The target is a GFA family protein from Sphingobium.

Target sequence: MAHGAGCLCGQVRISIDAEPMAARMCWCRLCQYLGGGSGTVNVCFPSDKVTTTGEVHWHASVADSGNAMRRGFCPECGTPLFSLAESRPHLTFIRAGALDDPDLLGPQAVIWTDAAPGWAHLDPELPHYPAQIPPVA

Starting minibinder sequence: GEYTREELLQNIKEVSAIAEALEGMSEEELIAFGYENELYLVEKFEKVVAVREGDTPEYKELYEENKKAVEENMKMLKRLFALSAFPDQ

The predicted pose of the binder on its target:
């Protein structure tokens, strides 16, 4: 039921009292800066079930879509921890690498595949999207 | 638990009805539905999870009586969230 997450050095701990809602892998260039030779896998949880202790530093930016984003990390060890869209505060995304159980939920799709380097392994059994999955117009 | 048996049973039926209504929808239609109804669907998801976790004898009994529907509901909701819930990068 409850799941744990945290940073490499242990000063950030995250408690999650919810089942994961979904997971995706992203290969956009920003995710590549975070992934260290990979994209990121991001696991979605309801925000009101996520409790954090320790100091998280937040980098604010605007996504290519124009959405305001915040990306949280441990300032002591650099571990990427969170991604949040300001327009959707009820959803919290945790980087799969920060989960105590990295097998909790694997990615169900791969996005921004056009940005992936030629050596990237993109799981052929998952749906691929060349860029962001757009909302229906 | 936080919810009554009646609330949880109604939620199971409502999510199953949503799954039926979504049959045959294109991927674009599913994305739009998930995006447009996100808060409502998160609320539904939390109640399906409550039944599945079975924190009380009553919740455990409700799960066992509705196991197939609860598992199908979880699968549908997770698929829908994977399409619609993520940030722009």
């Amino acid at each position: 039921m409850a799941h744990g997450a945290g940073c490499l050095c242990g000063q950030v701990r995250i408690s999650i009292d919810a089942e994961p809602m979904a997971a995706r892998m992203c290969w956009c260039r920003l995710c590549q800066y975070l992934g260290g030779g990979s994209g990121t896998v991001n696991v979605c949880f309801p925000s009101d079930k996520v409790t954090t202790t320790g100091e998280v530093h937040w980098h604010a930016s605007v996504a290519d879509s124009g959405n305001a984003m915040r990306r949280g990390f441990c300032p002591e060890c650099g571990t990427p921890l969170f991604s949040l869209a300001e327009s959707r505060p009820h959803l919290t995304f945790i980087r799969a690498g920060a989960l105590d159980d990295p097998d909790l939920l694997g990615p169900q799709a791969v996005i921004w595949t056009d940005a992936a380097p030629g050596w990237a392994h993109l799981d052929p059994e998952l749906p691929h999207y060349p860029a962001q999955i757009p909302p229906v117009a | 638990g936080e919810y009554t048996r009646e609330e949880l049973l109604q939620n199971i039926k409502e999510v199953s009805a949503i799954a039926e209504a979504l049959e045959g929808m294109s991927e674009e239609e599913l994305i739009a539905f998930g995006y447009e109804n996100e808060l409502y669907l998160v609320e539904k998801f939390e109640k399906v999870v409550a039944v599945r976790e079975g924190d009380t004898p009553e919740y455990k009994e409700l799960y066992e009586e509705n196991k197939k529907a609860v598992e199908e509901n979880m699968k549908m909701l997770k698929r829908l969230f994977a399409l619609s819930a993520f940030p722009d990068q």

Every structure here is computed rather than measured, as is every verdict on stronger, weaker or unchanged binding.

## Alanine and phenylalanine in helix 2

What do E28->A and L39->F do to the starting binder, the first reference? The design is predicted to bind more weakly. Neither residue at binder position 28 holds a steady contact, and F39 rests against target H90 as leucine does, so the contacts leave the decline unexplained.

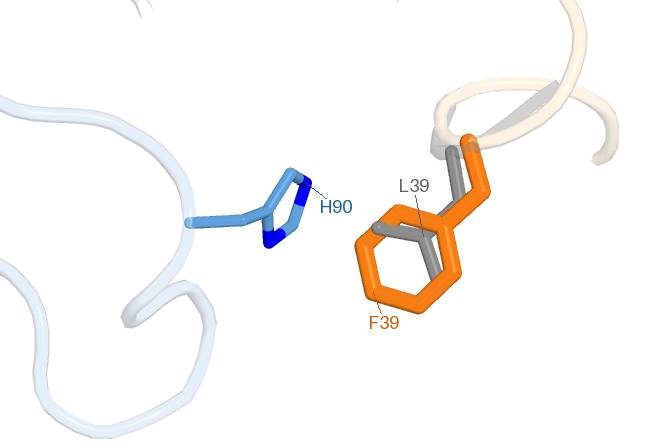
L39->F beside target H90, with the old side chain gray, the new one orange and the target blue. Here and below, any dashes link polar atoms that lie close in one sampled model; a bond that most other predictions lack is treated as absent in the text.

## Polar groups in helix 2

How does the binder fare with L39->D and V42->T? Much weaker binding is predicted. D39 adds a hydrogen bond to target H90, while T42 keeps valine's contact with target P46 and also reaches M21. Stripping water from these polar groups may cost more than the new contacts repay.

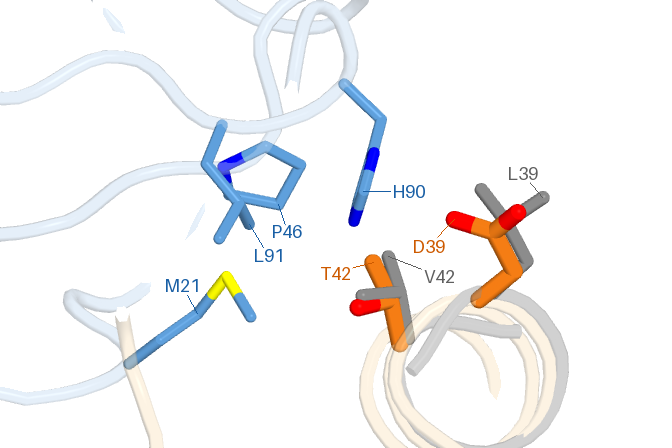
L39->D and V42->T with target M21, P46, H90 and L91.

## Positions 32 and 38

What follows from A32->L and E38->R? This design is predicted to bind far more weakly, and it has no reliable docked structure. In the reference, binder A32 only grazes target V136, whereas E38 forms a salt bridge with target R88, hydrogen-bonds to H90 and lies against L91. Arginine would put like charges together, making it the likelier culprit.

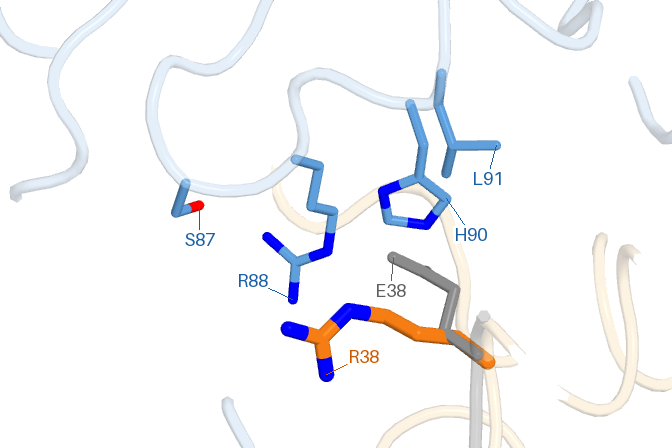
E38->R near target S87, R88, H90 and L91.

## Glutamate and glycine

What about L39->E with A82->G? The pair is predicted to weaken binding. E39 still touches target H90. In helix 3, G82 keeps its backbone hydrogen bond to target R24 but loses alanine's contact with Q108, and binder K78 loses its backbone bond to Q108 too. Glycine's flexibility may also loosen the helix.

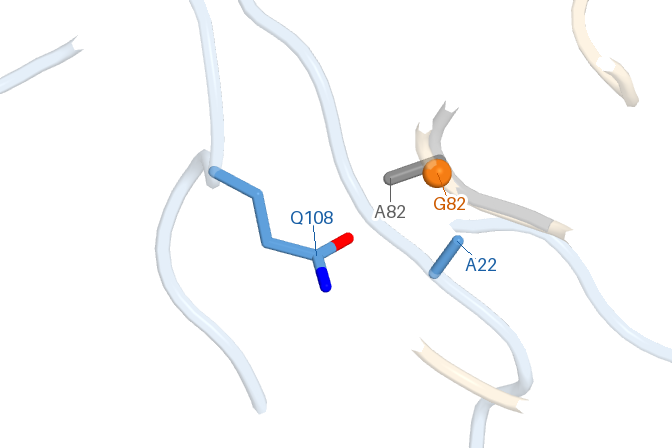
A82->G with target A22 and Q108.

## Helix 2 and the tail

What happens with E46->K and Q89->L? The design is predicted to bind more tightly and becomes the reference. Binder E46 sits near the like-charged target D48; lysine forms a salt bridge there and still lies against target P46. In the binder's C-terminal tail, L89 gives up glutamine's contacts with target C26 and R71. Elsewhere, binder E2 gains a salt bridge to target K49. The charge reversal is the more plausible source of the gain, though it is not tested alone.

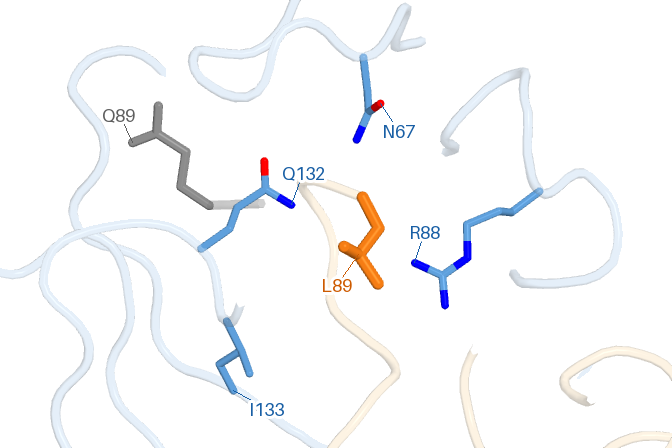
Q89->L with target N67, R88, Q132 and I133, the old binder overlaid on the new pose.

## Positions 28 and 49

How do E28->L and V49->R compare with this reference? Predicted binding falls sharply, and the model cannot place the binder with confidence. In the reference, binder E28 merely brushes target V136 and V49 sits against target E19. Arginine might seem a natural partner for that glutamate, but opposite charges help only if the geometry suits them.

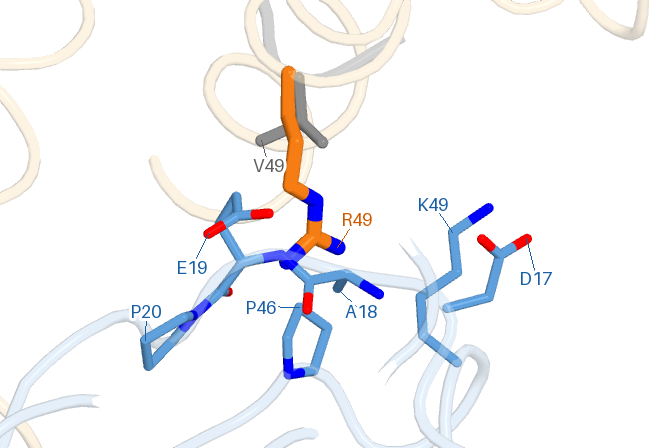
V49->R overlaid on the earlier design's pose, with target D17, A18, E19, P20, P46 and K49.

## Two phenylalanines

What comes of F81->Y and F86->I? The binder is predicted to bind much more weakly, with no trustworthy pose. In the reference, F81 in helix 3 lies against target M21, and F86 in the tail against R24 and I111. An added hydroxyl or the loss of a flat ring could each disturb that fit.

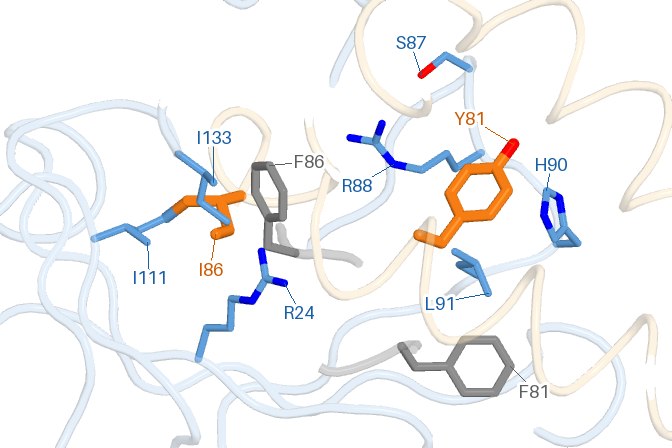
F81->Y and F86->I with target R24, S87, R88, H90, L91, I111 and I133.

## Positions 2 and 28

And E2->P with E28->L? Weaker binding is predicted. Proline removes the salt bridge from the binder's N-terminal loop to target K49, a plausible cost, while L28 only skims target P134. Since this design still docks with L28, suspicion for the earlier uncertain pose shifts toward V49->R.

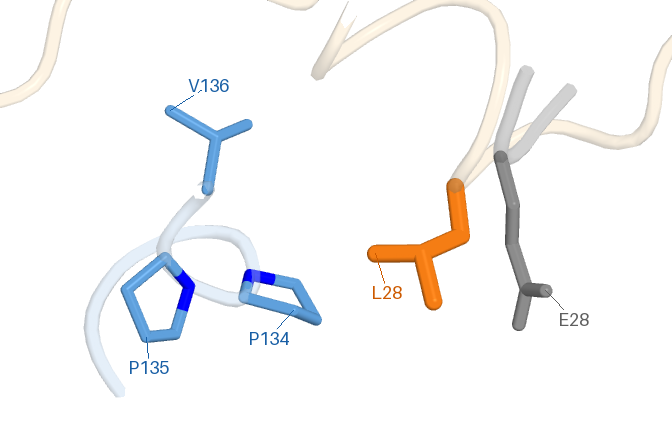
E28->L near target P134, P135 and V136.

## Proline and phenylalanine in helix 2

What is the effect of L39->P and E53->F? Together they are predicted to tighten binding, and both pass into the reference. P39 retains the contact with target H90. Binder E53 hydrogen-bonds to the backbone of target M1 but sits near the negative E19; phenylalanine trades that bond and that repulsion for packing against both residues. This may explain the gain, since proline usually strains a helix.

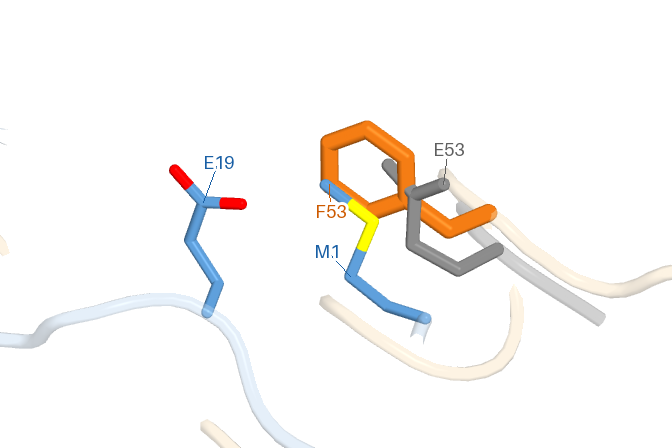
E53->F with target M1 and E19.

## Positions 53 and 87

Where do F53->E and P87->S leave the binder? It is predicted to bind far more weakly. Glutamate once again bonds to the backbone of target M1 and brings its charge near E19. In the tail, P87 rests on target R88, whereas serine has only a glancing contact with R24. Losing proline's rigidity may add to the damage.

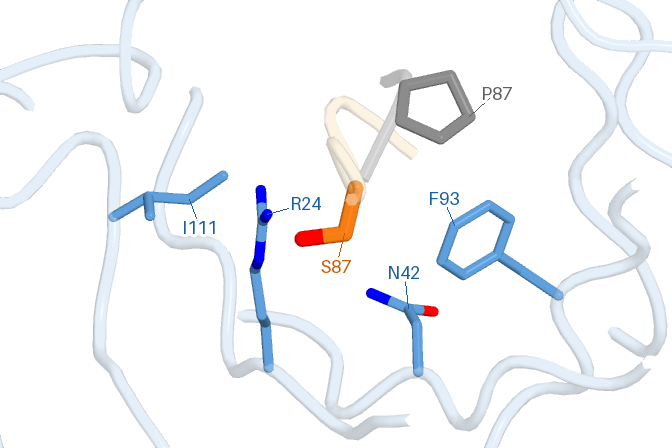
P87->S with target R24, N42, F93 and I111, the old binder overlaid on the new pose.

## Near both ends of the chain

What do E2->W and D88->Q bring? A large loss of binding is predicted. W2 forfeits the salt bridge to target K49. Binder D88 hydrogen-bonds to target S65 and N67 and nestles against A63 and M69, but the longer, neutral glutamine only grazes them. This site seems to suit a short carboxylate.

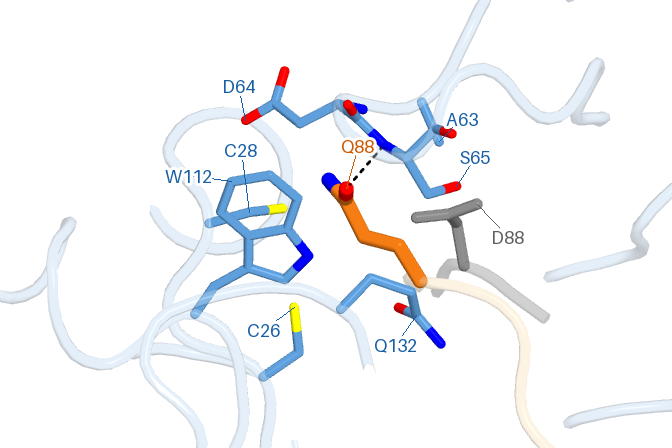
D88->Q with target C26, C28, A63, D64, S65, W112 and Q132.

## Arginine and leucine in helix 3

What changes with K78->R and F81->L? The design is predicted to bind more weakly. Binder K78 hardly reaches target P20 and M21, while arginine lies against M21 and makes backbone hydrogen bonds with P20 and Q108. L81 still meets M21, with a smaller surface. Meanwhile binder P39 and V42 lose touch with target H90 and P46, so gains on one helix may come at the other's expense.

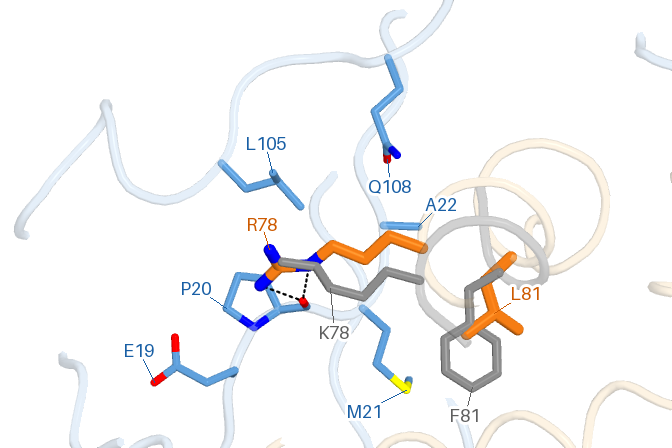
K78->R and F81->L with target E19, P20, M21, A22, L105 and Q108.

## Exchanging tyrosine and valine

How does the design with Y35->V and V49->Y do? It is predicted to bind more weakly than the reference. Binder position 35 moves its contact from target R88 to P135 and V136, and Y49 touches target E19 as valine does. The salt bridge from binder E2 to target K49 also disappears, which may contribute.

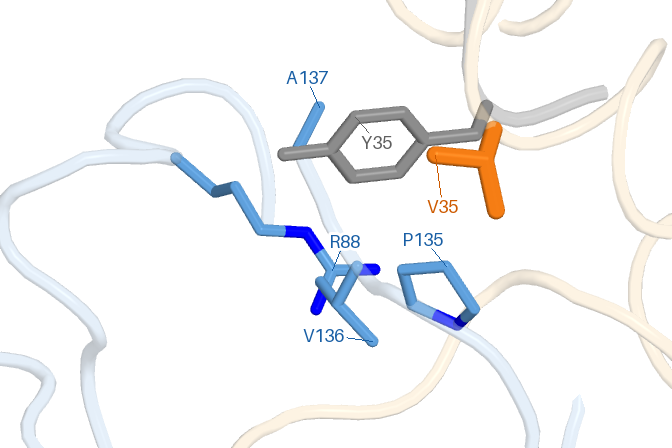
Y35->V with target R88, P135, V136 and A137.

## Isoleucine and glutamine in the tail

What results from A85->I and L89->Q? Tighter binding is predicted, and this design takes over as the reference. Binder A85 makes only faint contacts, but isoleucine settles against target M21, A22, C44 and F93 and gains a backbone hydrogen bond to R24. Position 89, which in the outgoing reference's model lies by target C26, N42 and F93, now hydrogen-bonds to W112. Filling a nonpolar patch probably helps, although the tail's rearrangement blurs the credit.

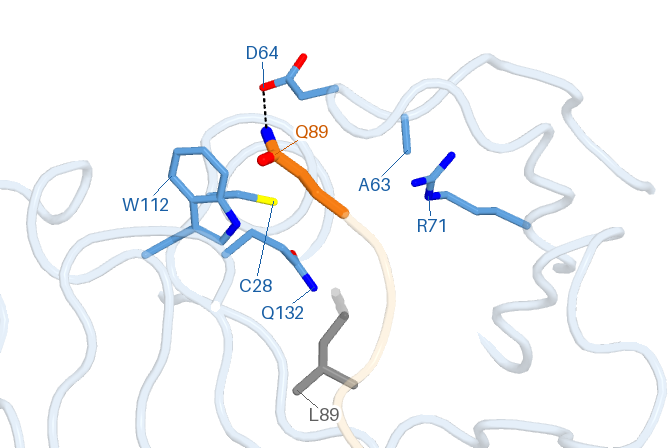
L89->Q with target C28, A63, D64, R71, W112 and Q132, the old binder overlaid on the new pose.

## Neighbors in helix 2

What if E38->R is paired with P39->F? The binder is predicted to bind much more weakly. R38 loses the salt bridge to target R88 and the hydrogen bond to H90, while F39 keeps proline's contact with H90. Both designs carrying R38 suffer large predicted losses, suggesting that this site wants a negative charge.

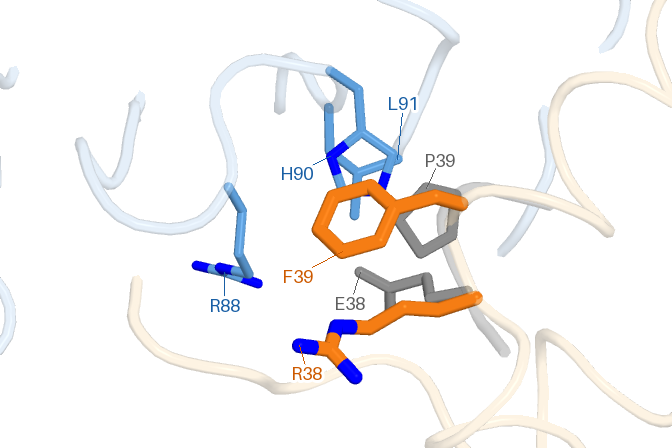
E38->R and P39->F with target R88, H90 and L91.

## Lysine and isoleucine in helix 2

How about Y35->K and P39->I? Predicted binding is about the same, and the reference stays. K35 exchanges tyrosine's contact with target P135 for one with V136 and a hydrogen bond to the backbone of P134. I39 still rests on target H90, so proline does not appear essential.

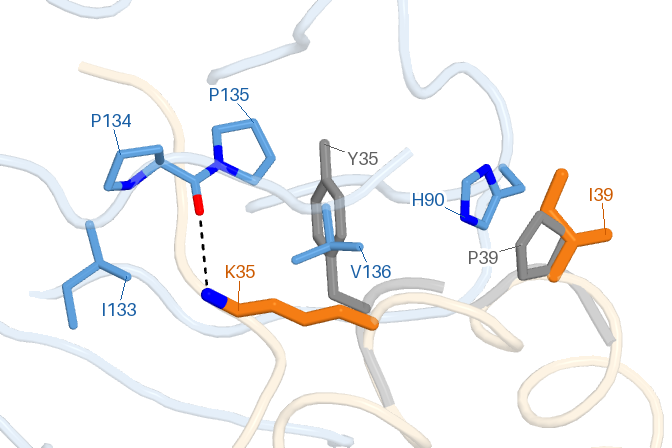
Y35->K and P39->I with target H90, I133, P134, P135 and V136.

## Positions 81 and 88

What do F81->L and D88->N do together? They are predicted to weaken binding greatly. L81 stays against target M21 but loses its backbone hydrogen bond to R24, and binder F86 parts from target I111 and Y129. N88 keeps aspartate's contacts with target N67, M69 and A85, so any cost of removing the charge is not visible there.

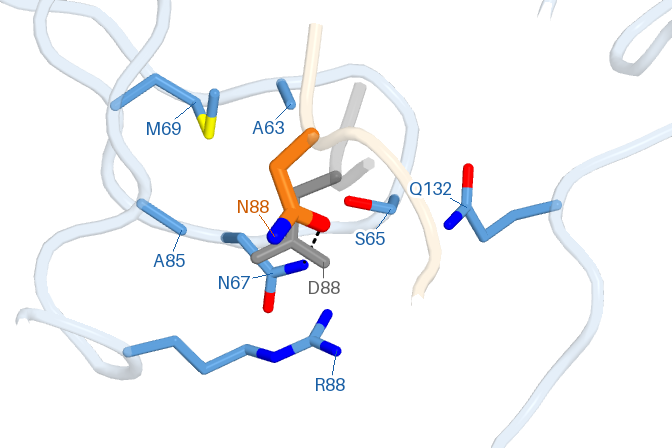
D88->N with target A63, S65, N67, M69, A85, R88 and Q132.

## Asparagine and tyrosine

What is the outcome of P39->N and A82->Y? The design is predicted to bind far more weakly. N39 still touches target H90, and Y82 keeps the backbone bond to target R24 while adding contact with Q108. However, binder I85 loses target M21, hinting that the bulky ring displaces the tail.

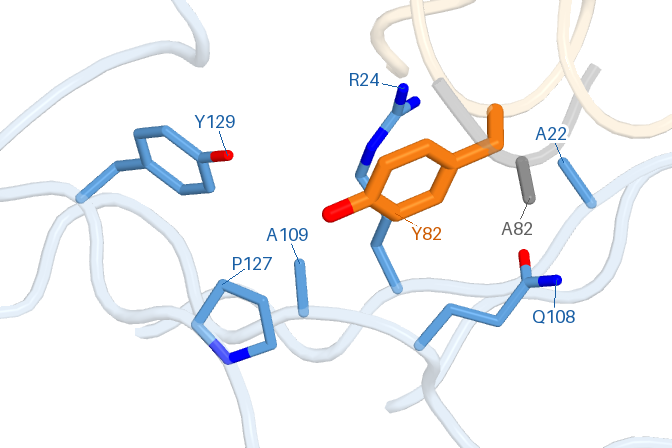
A82->Y with target A22, R24, Q108, A109, P127 and Y129.

## What the target wants

The best design overall carries L39->P, E46->K, E53->F and A85->I, with position 89 back at glutamine. It is predicted to bind much more tightly than the starting binder, with a confidently modelled interface.

Final sequence: GEYTREELLQNIKEVSAIAEALEGMSEEELIAFGYENEPYLVEKFKKVVAVRFGDTPEYKELYEENKKAVEENMKMLKRLFALSIFPDQ

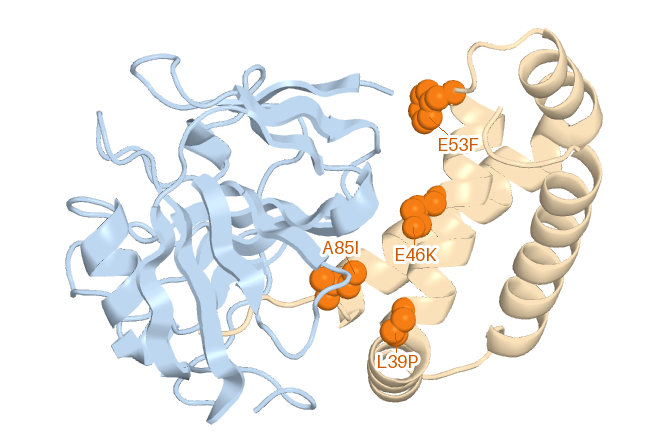
The final complex, with the target pale blue, the binder pale orange and side chains that differ from the start as orange spheres.

Because substitutions come in pairs, these preferences are inferences. The predictions favor complementary charges: binder E38 against target R88 and H90, K46 against D48, and E2 against K49. They favor nonpolar side chains around target M21, with binder V42, F45, F81 and I85, and near target M1 and E19, with V49 and F53. In the tail, they favor F86 and P87 against target R24 and I111, and aspartate at 88 beside target N67.

Proline or isoleucine appears acceptable at binder position 39, and alanine suits 82. The predictions argue against arginine at 38 or 49, a negative charge at 46 or 53, acidic or amide side chains at 39, and replacing F81 or D88 even with close relatives.